# Nanobody replacements against 6,7-dimethyl-8-ribityllumazine synthase

Target, 6,7-dimethyl-8-ribityllumazine synthase: MEHFEKGVVTKAGLNGTGLRVLIVHTRWNLPVVEALVKGTVNTLQAHGVEATNIVIKDVPGAYELPFASQSLLQSAKVPFDACISIGVLIKGSTMHFEYIADATSQGLMRVGLDTRIPVIFGVLTCLTEDQAFERAGLGRGPSKGHNHGEDWAQAAIEMALLNRG

Starting nanobody, numbered sequentially rather than by an antibody scheme: QVQLQESGGGLVQAGGSLRLSCAASGSISSLNRVGWYRQAPGKQRELVAHSLFDVVNQYADSVKGRFTISRDNAKNTVYLQMNSLKPEDTAVYYCNAIKFKDGIGAYDYWGQGTQVTVSS

Predicted starting complex, target first:
Amino acid sequence: MEHFEKGVVTKAGLNGTGLRVLIVHTRWNLPVVEALVKGTVNTLQAHGVEATNIVIKDVPGAYELPFASQSLLQSAKVPFDACISIGVLIKGSTMHFEYIADATSQGLMRVGLDTRIPVIFGVLTCLTEDQAFERAGLGRGPSKGHNHGEDWAQAAIEMALLNRG
Amino acid sequence: QVQLQESGGGLVQAGGSLRLSCAASGSISSLNRVGWYRQAPGKQRELVAHSLFDVVNQYADSVKGRFTISRDNAKNTVYLQMNSLKPEDTAVYYCNAIKFKDGIGAYDYWGQGTQVTVSS
Repeated sequence: MEHFEKGVVTKAGLNGTGLRVLIVHTRWNLPVVEALVKGTVNTLQAHGVEATNIVIKDVPGAYELPFASQSLLQSAKVPFDACISIGVLIKGSTMHFEYIADATSQGLMRVGLDTRIPVIFGVLTCLTEDQAFERAGLGRGPSKGHNHGEDWAQAAIEMALLNRG
Repeated sequence: QVQLQESGGGLVQAGGSLRLSCAASGSISSLNRVGWYRQAPGKQRELVAHSLFDVVNQYADSVKGRFTISRDNAKNTVYLQMNSLKPEDTAVYYCNAIKFKDGIGAYDYWGQGTQVTVSS
């Protein structure tokens, strides 16, 4: 057995080589969304997913994530191994937040089940803007927080590998 | 409002190289997508290369391995290095940038184009 230092041994042994990953992201709360997308992409690449296998599409808001994710997964010429659907919802003064968060959460679950392709729920549902910034690693205080895009990338790889067997 | 100005086009022999530059009048670090398109006479404008979120570069199949997109955020400039040029690469090359805005739509910026001609 050859011993070599080729390839970074990643946490939990996840190897994303050869995986094709779809990212669909929203355009609300753009500084947070942009940081989440960057964290997601950087982490996918750190686990061996090649740039040519990462497809990034944008949609207006979170309500559009389930349809876009399903449509893009089903129409792909080369199949995707996982999808990461990224959005940021911050609670406002109306029931809009709750309706969109619920519809998006249930819709994305259904997409994964119907397509049999793992769909990672990358939608932040926050009560305050500060919470959203912190979850994107953009926190202002002594702690910058943690970029949850890193977790979503790892989950996508793990679920894609699980689905392959 | 961002203005884009291409430079570096010209006449080159097949097998040669050119580097195109696209100077932006504003910060390119805030742009979600920057890229290059080309249009040959009588054909539709087609994507050549783009840089997404400054973290991933993607290329048309026809130019993979020959062209490289890069950017210098400090100089607000996007580059397209074109190697192993073929007569089929002859076209007007356009710089493009997209800046998302909240919700619906995006700002879509285009340069005036620069001619690249590859002779046999």

All structures and binding outcomes here were computed from models of the target–binder complex, not measured.

## V56T

The first mutant carried V56T in CDR2, where the binder's valine lay against target Val41. Predicted binding was reduced, and the complex could not be modelled reliably. Threonine has nearly the shape of valine but trades a methyl for a hydroxyl, which probably suited this nonpolar contact less well.

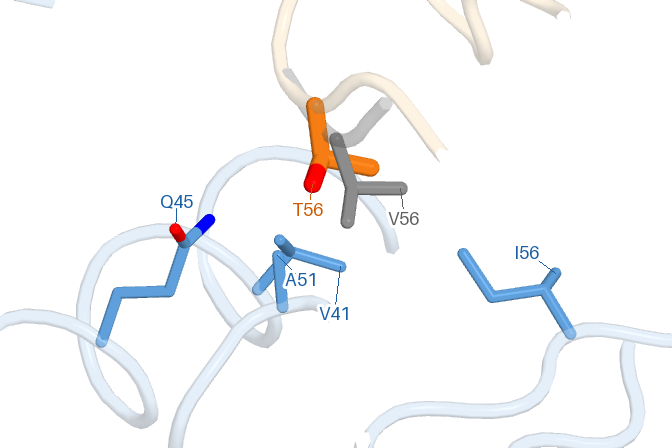
V56T with target Val41, Gln45, Ala51 and Ile56; close-ups show the old side chain in gray, the new in orange and the target in blue. The close-ups each come from a single predicted structure, whose polar contacts are dashed; the text follows the consensus of the predictions, so the two can differ.

## F53R, V55E, F100M and D102Y

In CDR2, binder Phe53 touched target His25, Glu34, Val37, Lys38 and Ile56, while Val55 met Lys38 and Val41 and hydrogen-bonded through its backbone to Gln45. In CDR3, binder Phe100 touched target His25, Arg27, Leu30 and Asp58, and Asp102 touched Trp28.

Replacing all four had a negative predicted effect and left the pose uncertain. Putting charges at two hydrophobic CDR2 contacts may have been costly, but no single replacement could be blamed.

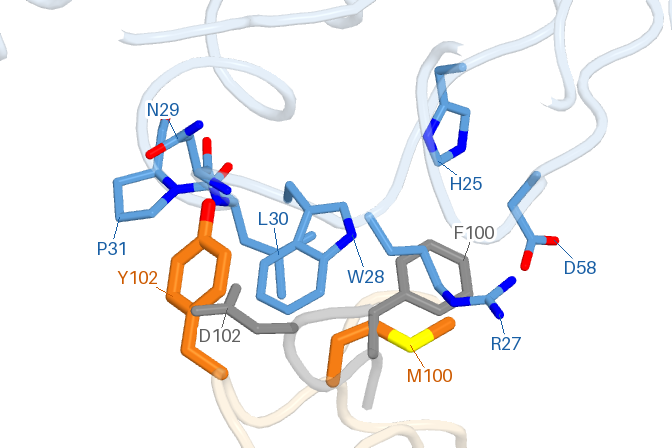
F100M and D102Y, overlaid on the earlier design's pose, with target Arg27, Trp28, Leu30 and Asp58.

## A106P

Binder Ala106, in CDR3, had no consistent contact with the target. With proline there, predicted affinity increased greatly, and the mutant became the running best.

Pro106 rested against target Arg27. Elsewhere, binder Val55 reached target Asn42, Val56 reached Gln45, and Asp102 hydrogen-bonded to the Leu30 backbone, although Gly103 gave up a hydrogen bond to Arg27. Proline restricts the backbone, so it may have held CDR3 in a favorable shape as well as adding a contact.

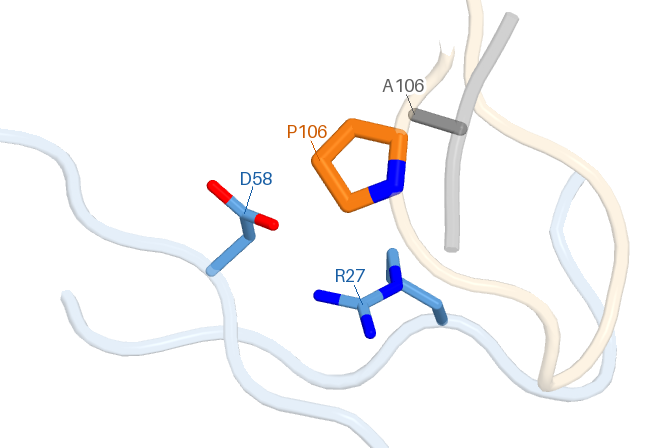
A106P with target Arg27 and Asp58.

## V56L

Binder Val56 now touched target Val41, Gln45 and Ala51. Leucine in its place improved predicted binding and was carried forward.

Leu56 kept Val41 and Ala51, left Gln45, and extended to the target's strand residues Ile54 and Ile56. Its greater reach probably filled the hydrophobic surface between helix and strand more completely.

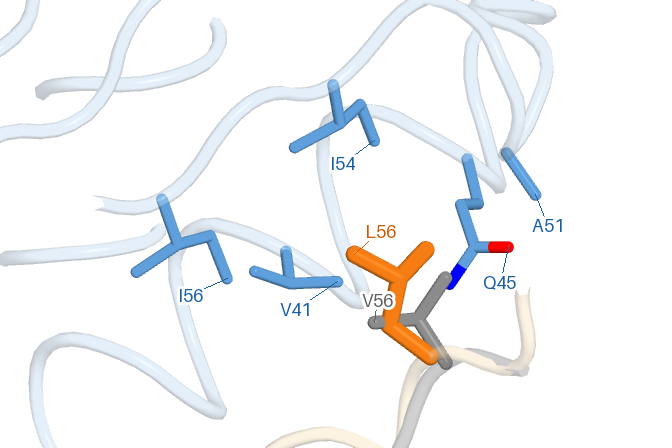
V56L with target Val41, Gln45, Ala51, Ile54 and Ile56.

## F100W

Tryptophan replaced binder Phe100, which lay against target His25, Arg27, Leu30 and Asp58. The mutant scored below the running best.

Trp100 touched the same residues. Binder Asp102 gained a hydrogen bond to the target's Asn29 backbone, but Pro106 lost its contact with Arg27. The larger ring may have disturbed the loop without reaching any new partner.

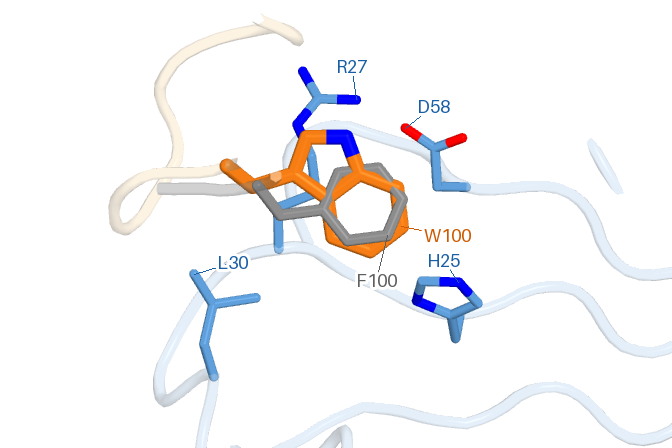
F100W with target His25, Arg27, Leu30 and Asp58.

## K101R

Binder Lys101, in CDR3, only grazed target Arg27 and Leu30. Arginine left predicted binding essentially unchanged, and the running best kept its lysine. The new side chain was just as peripheral, so exchanging one long, positive residue for another probably mattered little.

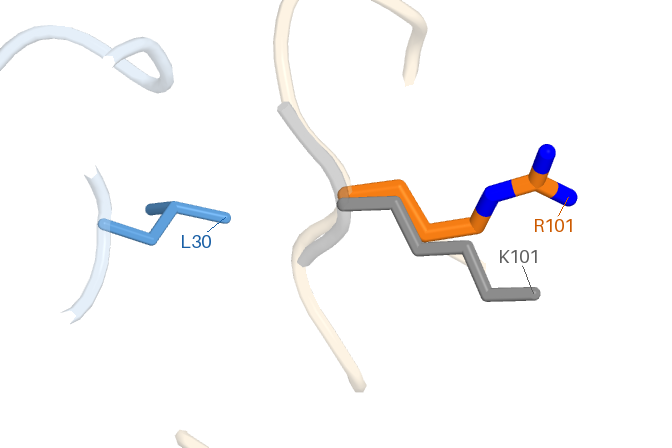
K101R with target Leu30.

## L56Q

Glutamine replaced binder Leu56, which sat against target Val41, Ala51, Ile54 and Ile56. This was predicted to be very harmful, and no dependable pose emerged. An amide is costly to bury among nonpolar side chains, which would fit the earlier setback with threonine.

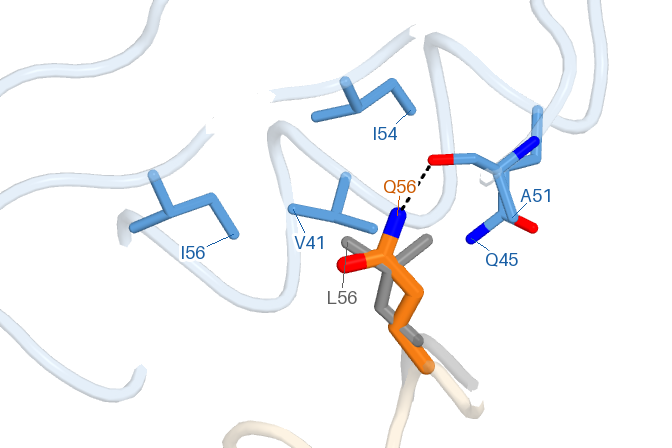
L56Q with target Val41, Ala51, Ile54 and Ile56.

## F100N

This mutant put asparagine in place of binder Phe100, the ring touching target His25, Arg27, Leu30 and Asp58. Predicted affinity decreased sharply. Asn100 retained Arg27 and Leu30 but no longer reached His25 or Asp58. A short, polar side chain was probably a poor cover for a site that included Leu30.

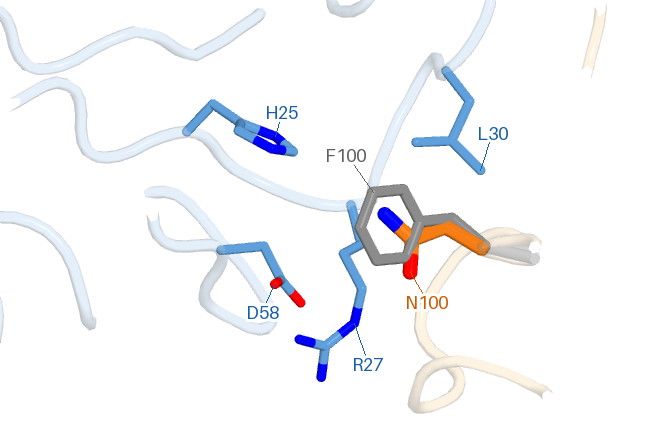
F100N with target His25, Arg27, Leu30 and Asp58.

## N32Y, V55Q, F100L and P106W

Binder Asn32, in CDR1, hydrogen-bonded to target Glu34. Binder Val55 touched target Lys38, Val41 and Asn42, with a backbone bond to Gln45. Binder Phe100 met target His25, Arg27, Leu30 and Asp58, and Pro106 met Arg27. With all four replaced, the mutant scored far below the running best.

Tyr32 traded Glu34 for packing and a hydrogen bond with His25. Gln55 kept Lys38 and hydrogen-bonded to Asn42, but lost Val41 and Gln45. Leu100 touched only Arg27 and Leu30, and Trp106 hardly reached Arg27. CDR3's backbone bonds to Arg27 were rearranged, binder Asp102 lost its bond to Leu30, and binder Ile104 met target Pro60. Losing the helpful proline may have contributed, though the effects could not be separated.

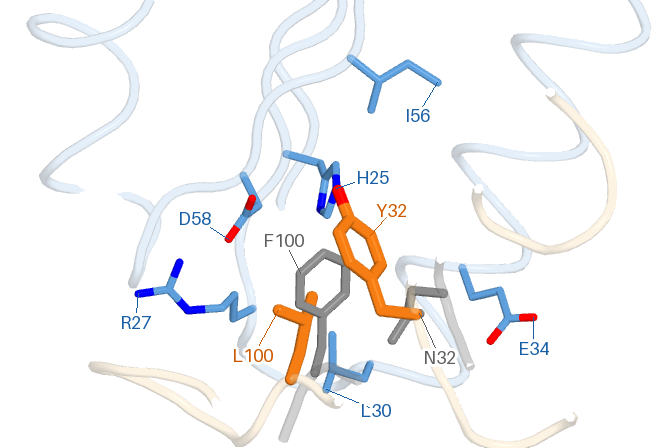
F100L and N32Y with target His25, Arg27, Leu30, Glu34 and Asp58.

## F100A

Alanine replaced binder Phe100, the neighbor of target His25, Arg27, Leu30 and Asp58. The predicted effect was strongly negative. Ala100 touched only Arg27, and binder Gly103 lost its backbone-to-backbone hydrogen bond with that residue. A lone methyl probably left Leu30 uncovered and the loop less well supported.

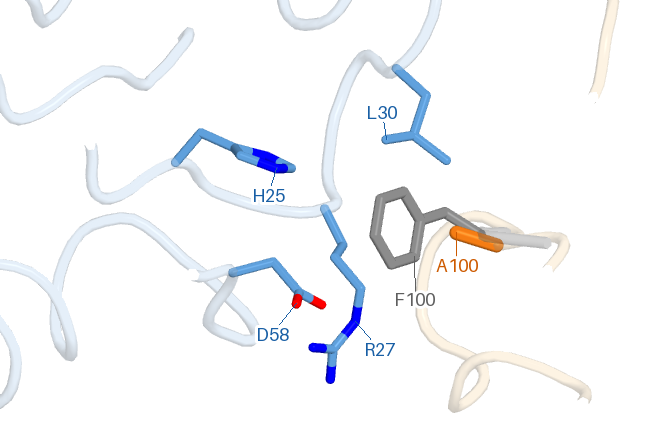
F100A with target His25, Arg27, Leu30 and Asp58.

## R33S

Binder Arg33, in CDR1, hydrogen-bonded to the backbone of target Ile56. Serine at this position greatly reduced predicted binding. Ser33 made no lasting contact, presumably because it was too short to reach the strand. It also lacked a positive charge to complement the nearby target Asp58.

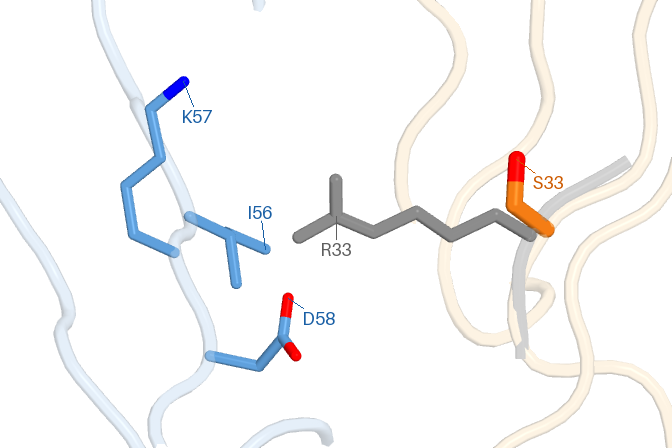
R33S with target Ile56, Lys57 and Asp58.

## F100L, K101R, I104T and G105S

All four replacements fell in CDR3. Binder Phe100 touched target His25, Arg27, Leu30 and Asp58, and Lys101 brushed Arg27 and Leu30. Binder Ile104 hydrogen-bonded through its backbone to target Arg27, which Gly105 only skimmed. Predicted affinity increased, and the mutant became the running best with all four retained.

Leu100 packed against Leu30 alone, while Arg101, Thr104 and Ser105 repeated their predecessors' contacts. The contacts therefore did not explain the gain. K101R had been neutral alone, and the other replacements were never isolated, so none could take the credit. An aromatic ring at position 100 was evidently dispensable in this loop.

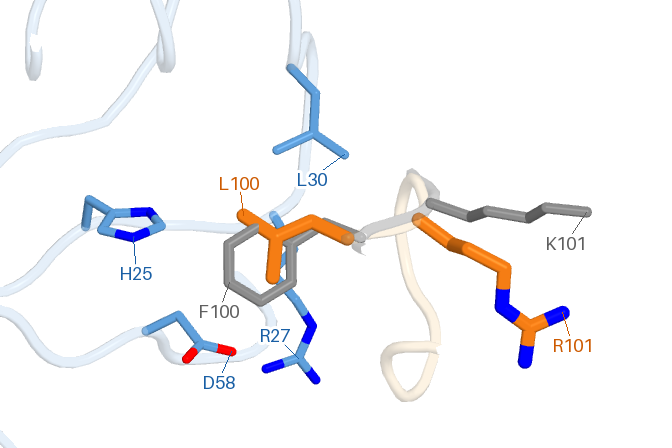
F100L and K101R with target His25, Arg27, Leu30 and Asp58.

## V55I

Isoleucine replaced binder Val55, which lay along the target helix at Lys38, Val41 and Asn42 and made a backbone hydrogen bond to Gln45. Predicted binding was reduced. Ile55 kept Lys38 and Val41 but lost Asn42 and the Gln45 bond, suggesting that even one extra carbon nudged the loop out of place.

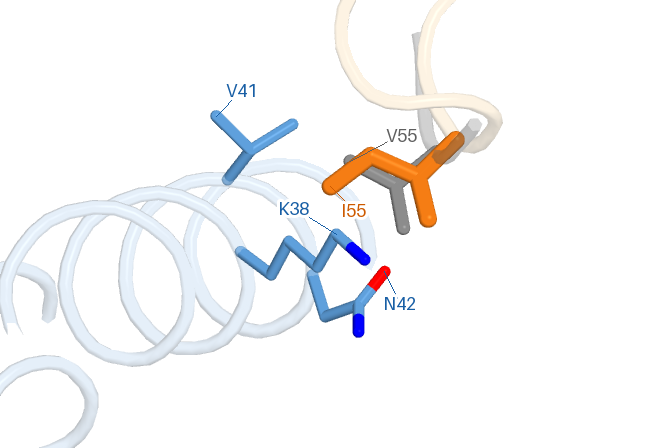
V55I with target Lys38, Val41 and Asn42.

## V55N

Asparagine replaced the same binder valine, with its packing on target Lys38, Val41 and Asn42 and its backbone bond to Gln45. The mutant scored far below the running best.

Asn55 still touched Lys38 and Val41, kept the Gln45 bond, and added hydrogen bonds to Asn42 and the Lys38 backbone. Binder Asp54 also formed a salt bridge with Lys38. These additions probably failed to repay the cost of stripping water from an amide at a site suited to a nonpolar group.

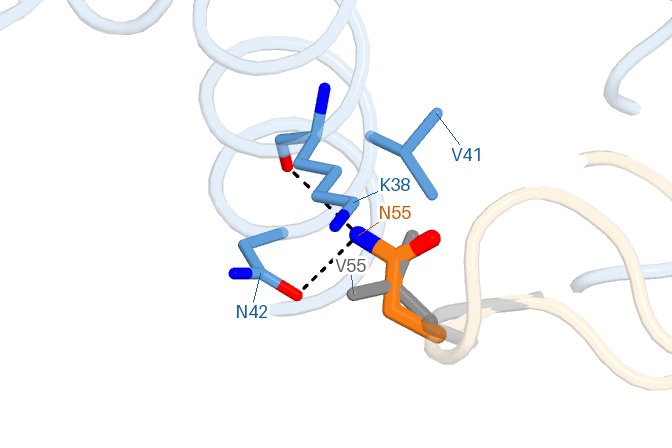
V55N with target Lys38, Val41 and Asn42.

## V55S

Serine was next to replace binder Val55 against target Lys38, Val41 and Asn42. Predicted affinity decreased steeply. Ser55 hydrogen-bonded to Asn42 and preserved the backbone bond to Gln45, but no longer packed against the helix. Together with isoleucine and asparagine, this suggested that both valine's size and its hydrophobicity mattered.

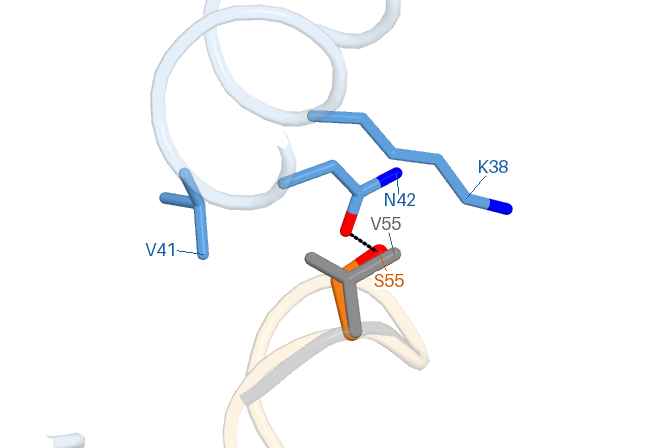
V55S with target Lys38, Val41 and Asn42.

## L56N

Asparagine replaced binder Leu56, which covered target Val41, Ala51, Ile54 and Ile56. Predicted binding was greatly reduced.

Asn56 kept Val41 and Ala51 and hydrogen-bonded to Gln45 and the Ala51 backbone, but lost both isoleucines. Binder Gln58 gained packing with target Ala51 and Thr52, and binder Leu100 with Arg27. As at position 55, new polar bonds apparently could not make up for hydrophobic contact.

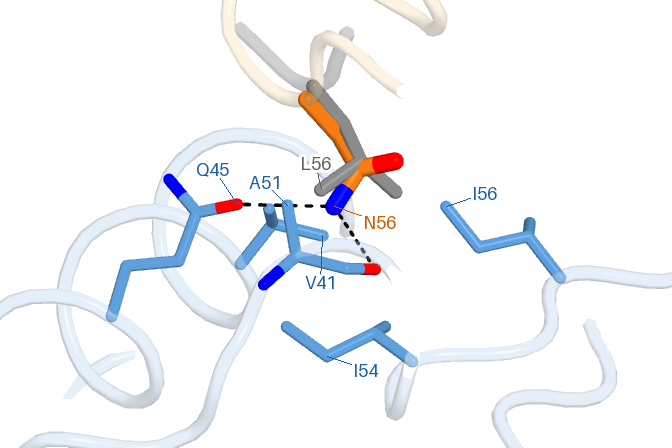
L56N with target Val41, Gln45, Ala51, Ile54 and Ile56.

## L52Y

Binder Leu52, in CDR2, touched target Ile56. Tyrosine there was predicted to be harmful, and the running best stood.

Tyr52 kept Ile56 and added Val37, while binder Leu100 reached target Arg27 and Asp58. However, the neighboring binder Phe53 lost His25, Val37 and Ile56. The bulkier tyrosine probably gained its contact by crowding out a better-placed ring.

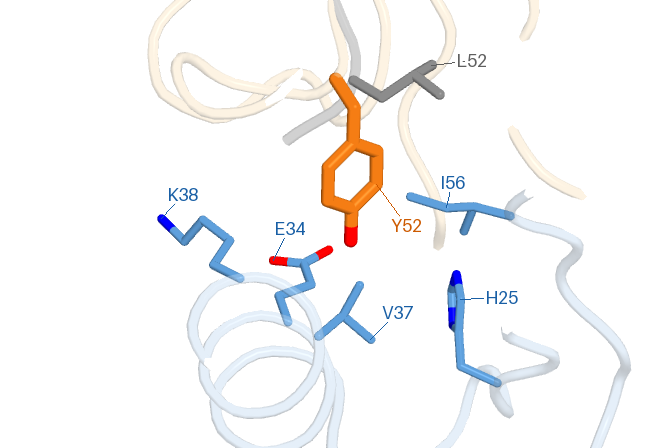
L52Y with target His25, Glu34, Val37, Lys38 and Ile56.

## The final design and the target's preferences

The best design overall carried V56L, F100L, K101R, I104T, G105S and A106P. Its predicted binding was far better than that of the starting nanobody, and its interface was modelled with confidence.

Final sequence: QVQLQESGGGLVQAGGSLRLSCAASGSISSLNRVGWYRQAPGKQRELVAHSLFDVLNQYADSVKGRFTISRDNAKNTVYLQMNSLKPEDTAVYYCNAIKLRDGTSPYDYWGQGTQVTVSS

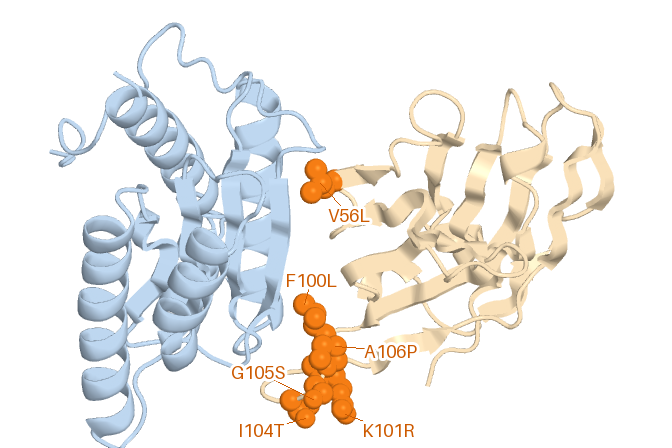
The whole final complex, with the target in pale blue, the binder in pale orange and side chains that differ from the start as orange spheres.

The predictions favored a closely fitted, hydrophobic CDR2 against the target's helix and adjacent strand. Binder position 55 did best with valine beside target Lys38, Val41 and Asn42, and position 56 with leucine against Val41, Ala51, Ile54 and Ile56. Binder Leu52 left room for Phe53, never replaced alone, to span target His25, Glu34, Val37, Lys38 and Ile56.

Polar contacts surrounded this core. The long, positive binder Arg33 bonded to the target's Ile56 backbone and, in the final model, formed a salt bridge with Asp58. Binder Asn32 bonded to target Glu34, and binder Gln58 to the Ala51 and Ile54 backbone, though neither was tested alone.

In CDR3, the predictions favored proline at 106 against target Arg27, with the backbone of binder Gly103 and Thr104 bonded to that arginine and Asp102 lying on Trp28 and Leu30. Position 100 suited a sizeable hydrophobic residue over Leu30, either phenylalanine or, in the final loop, leucine. Position 101 accepted lysine or arginine.

The replacements to avoid, by these predictions, were polar residues at binder positions 55 and 56, even when they added hydrogen bonds; small residues at 33 and 100; and extra bulk at 52, 55 and 100.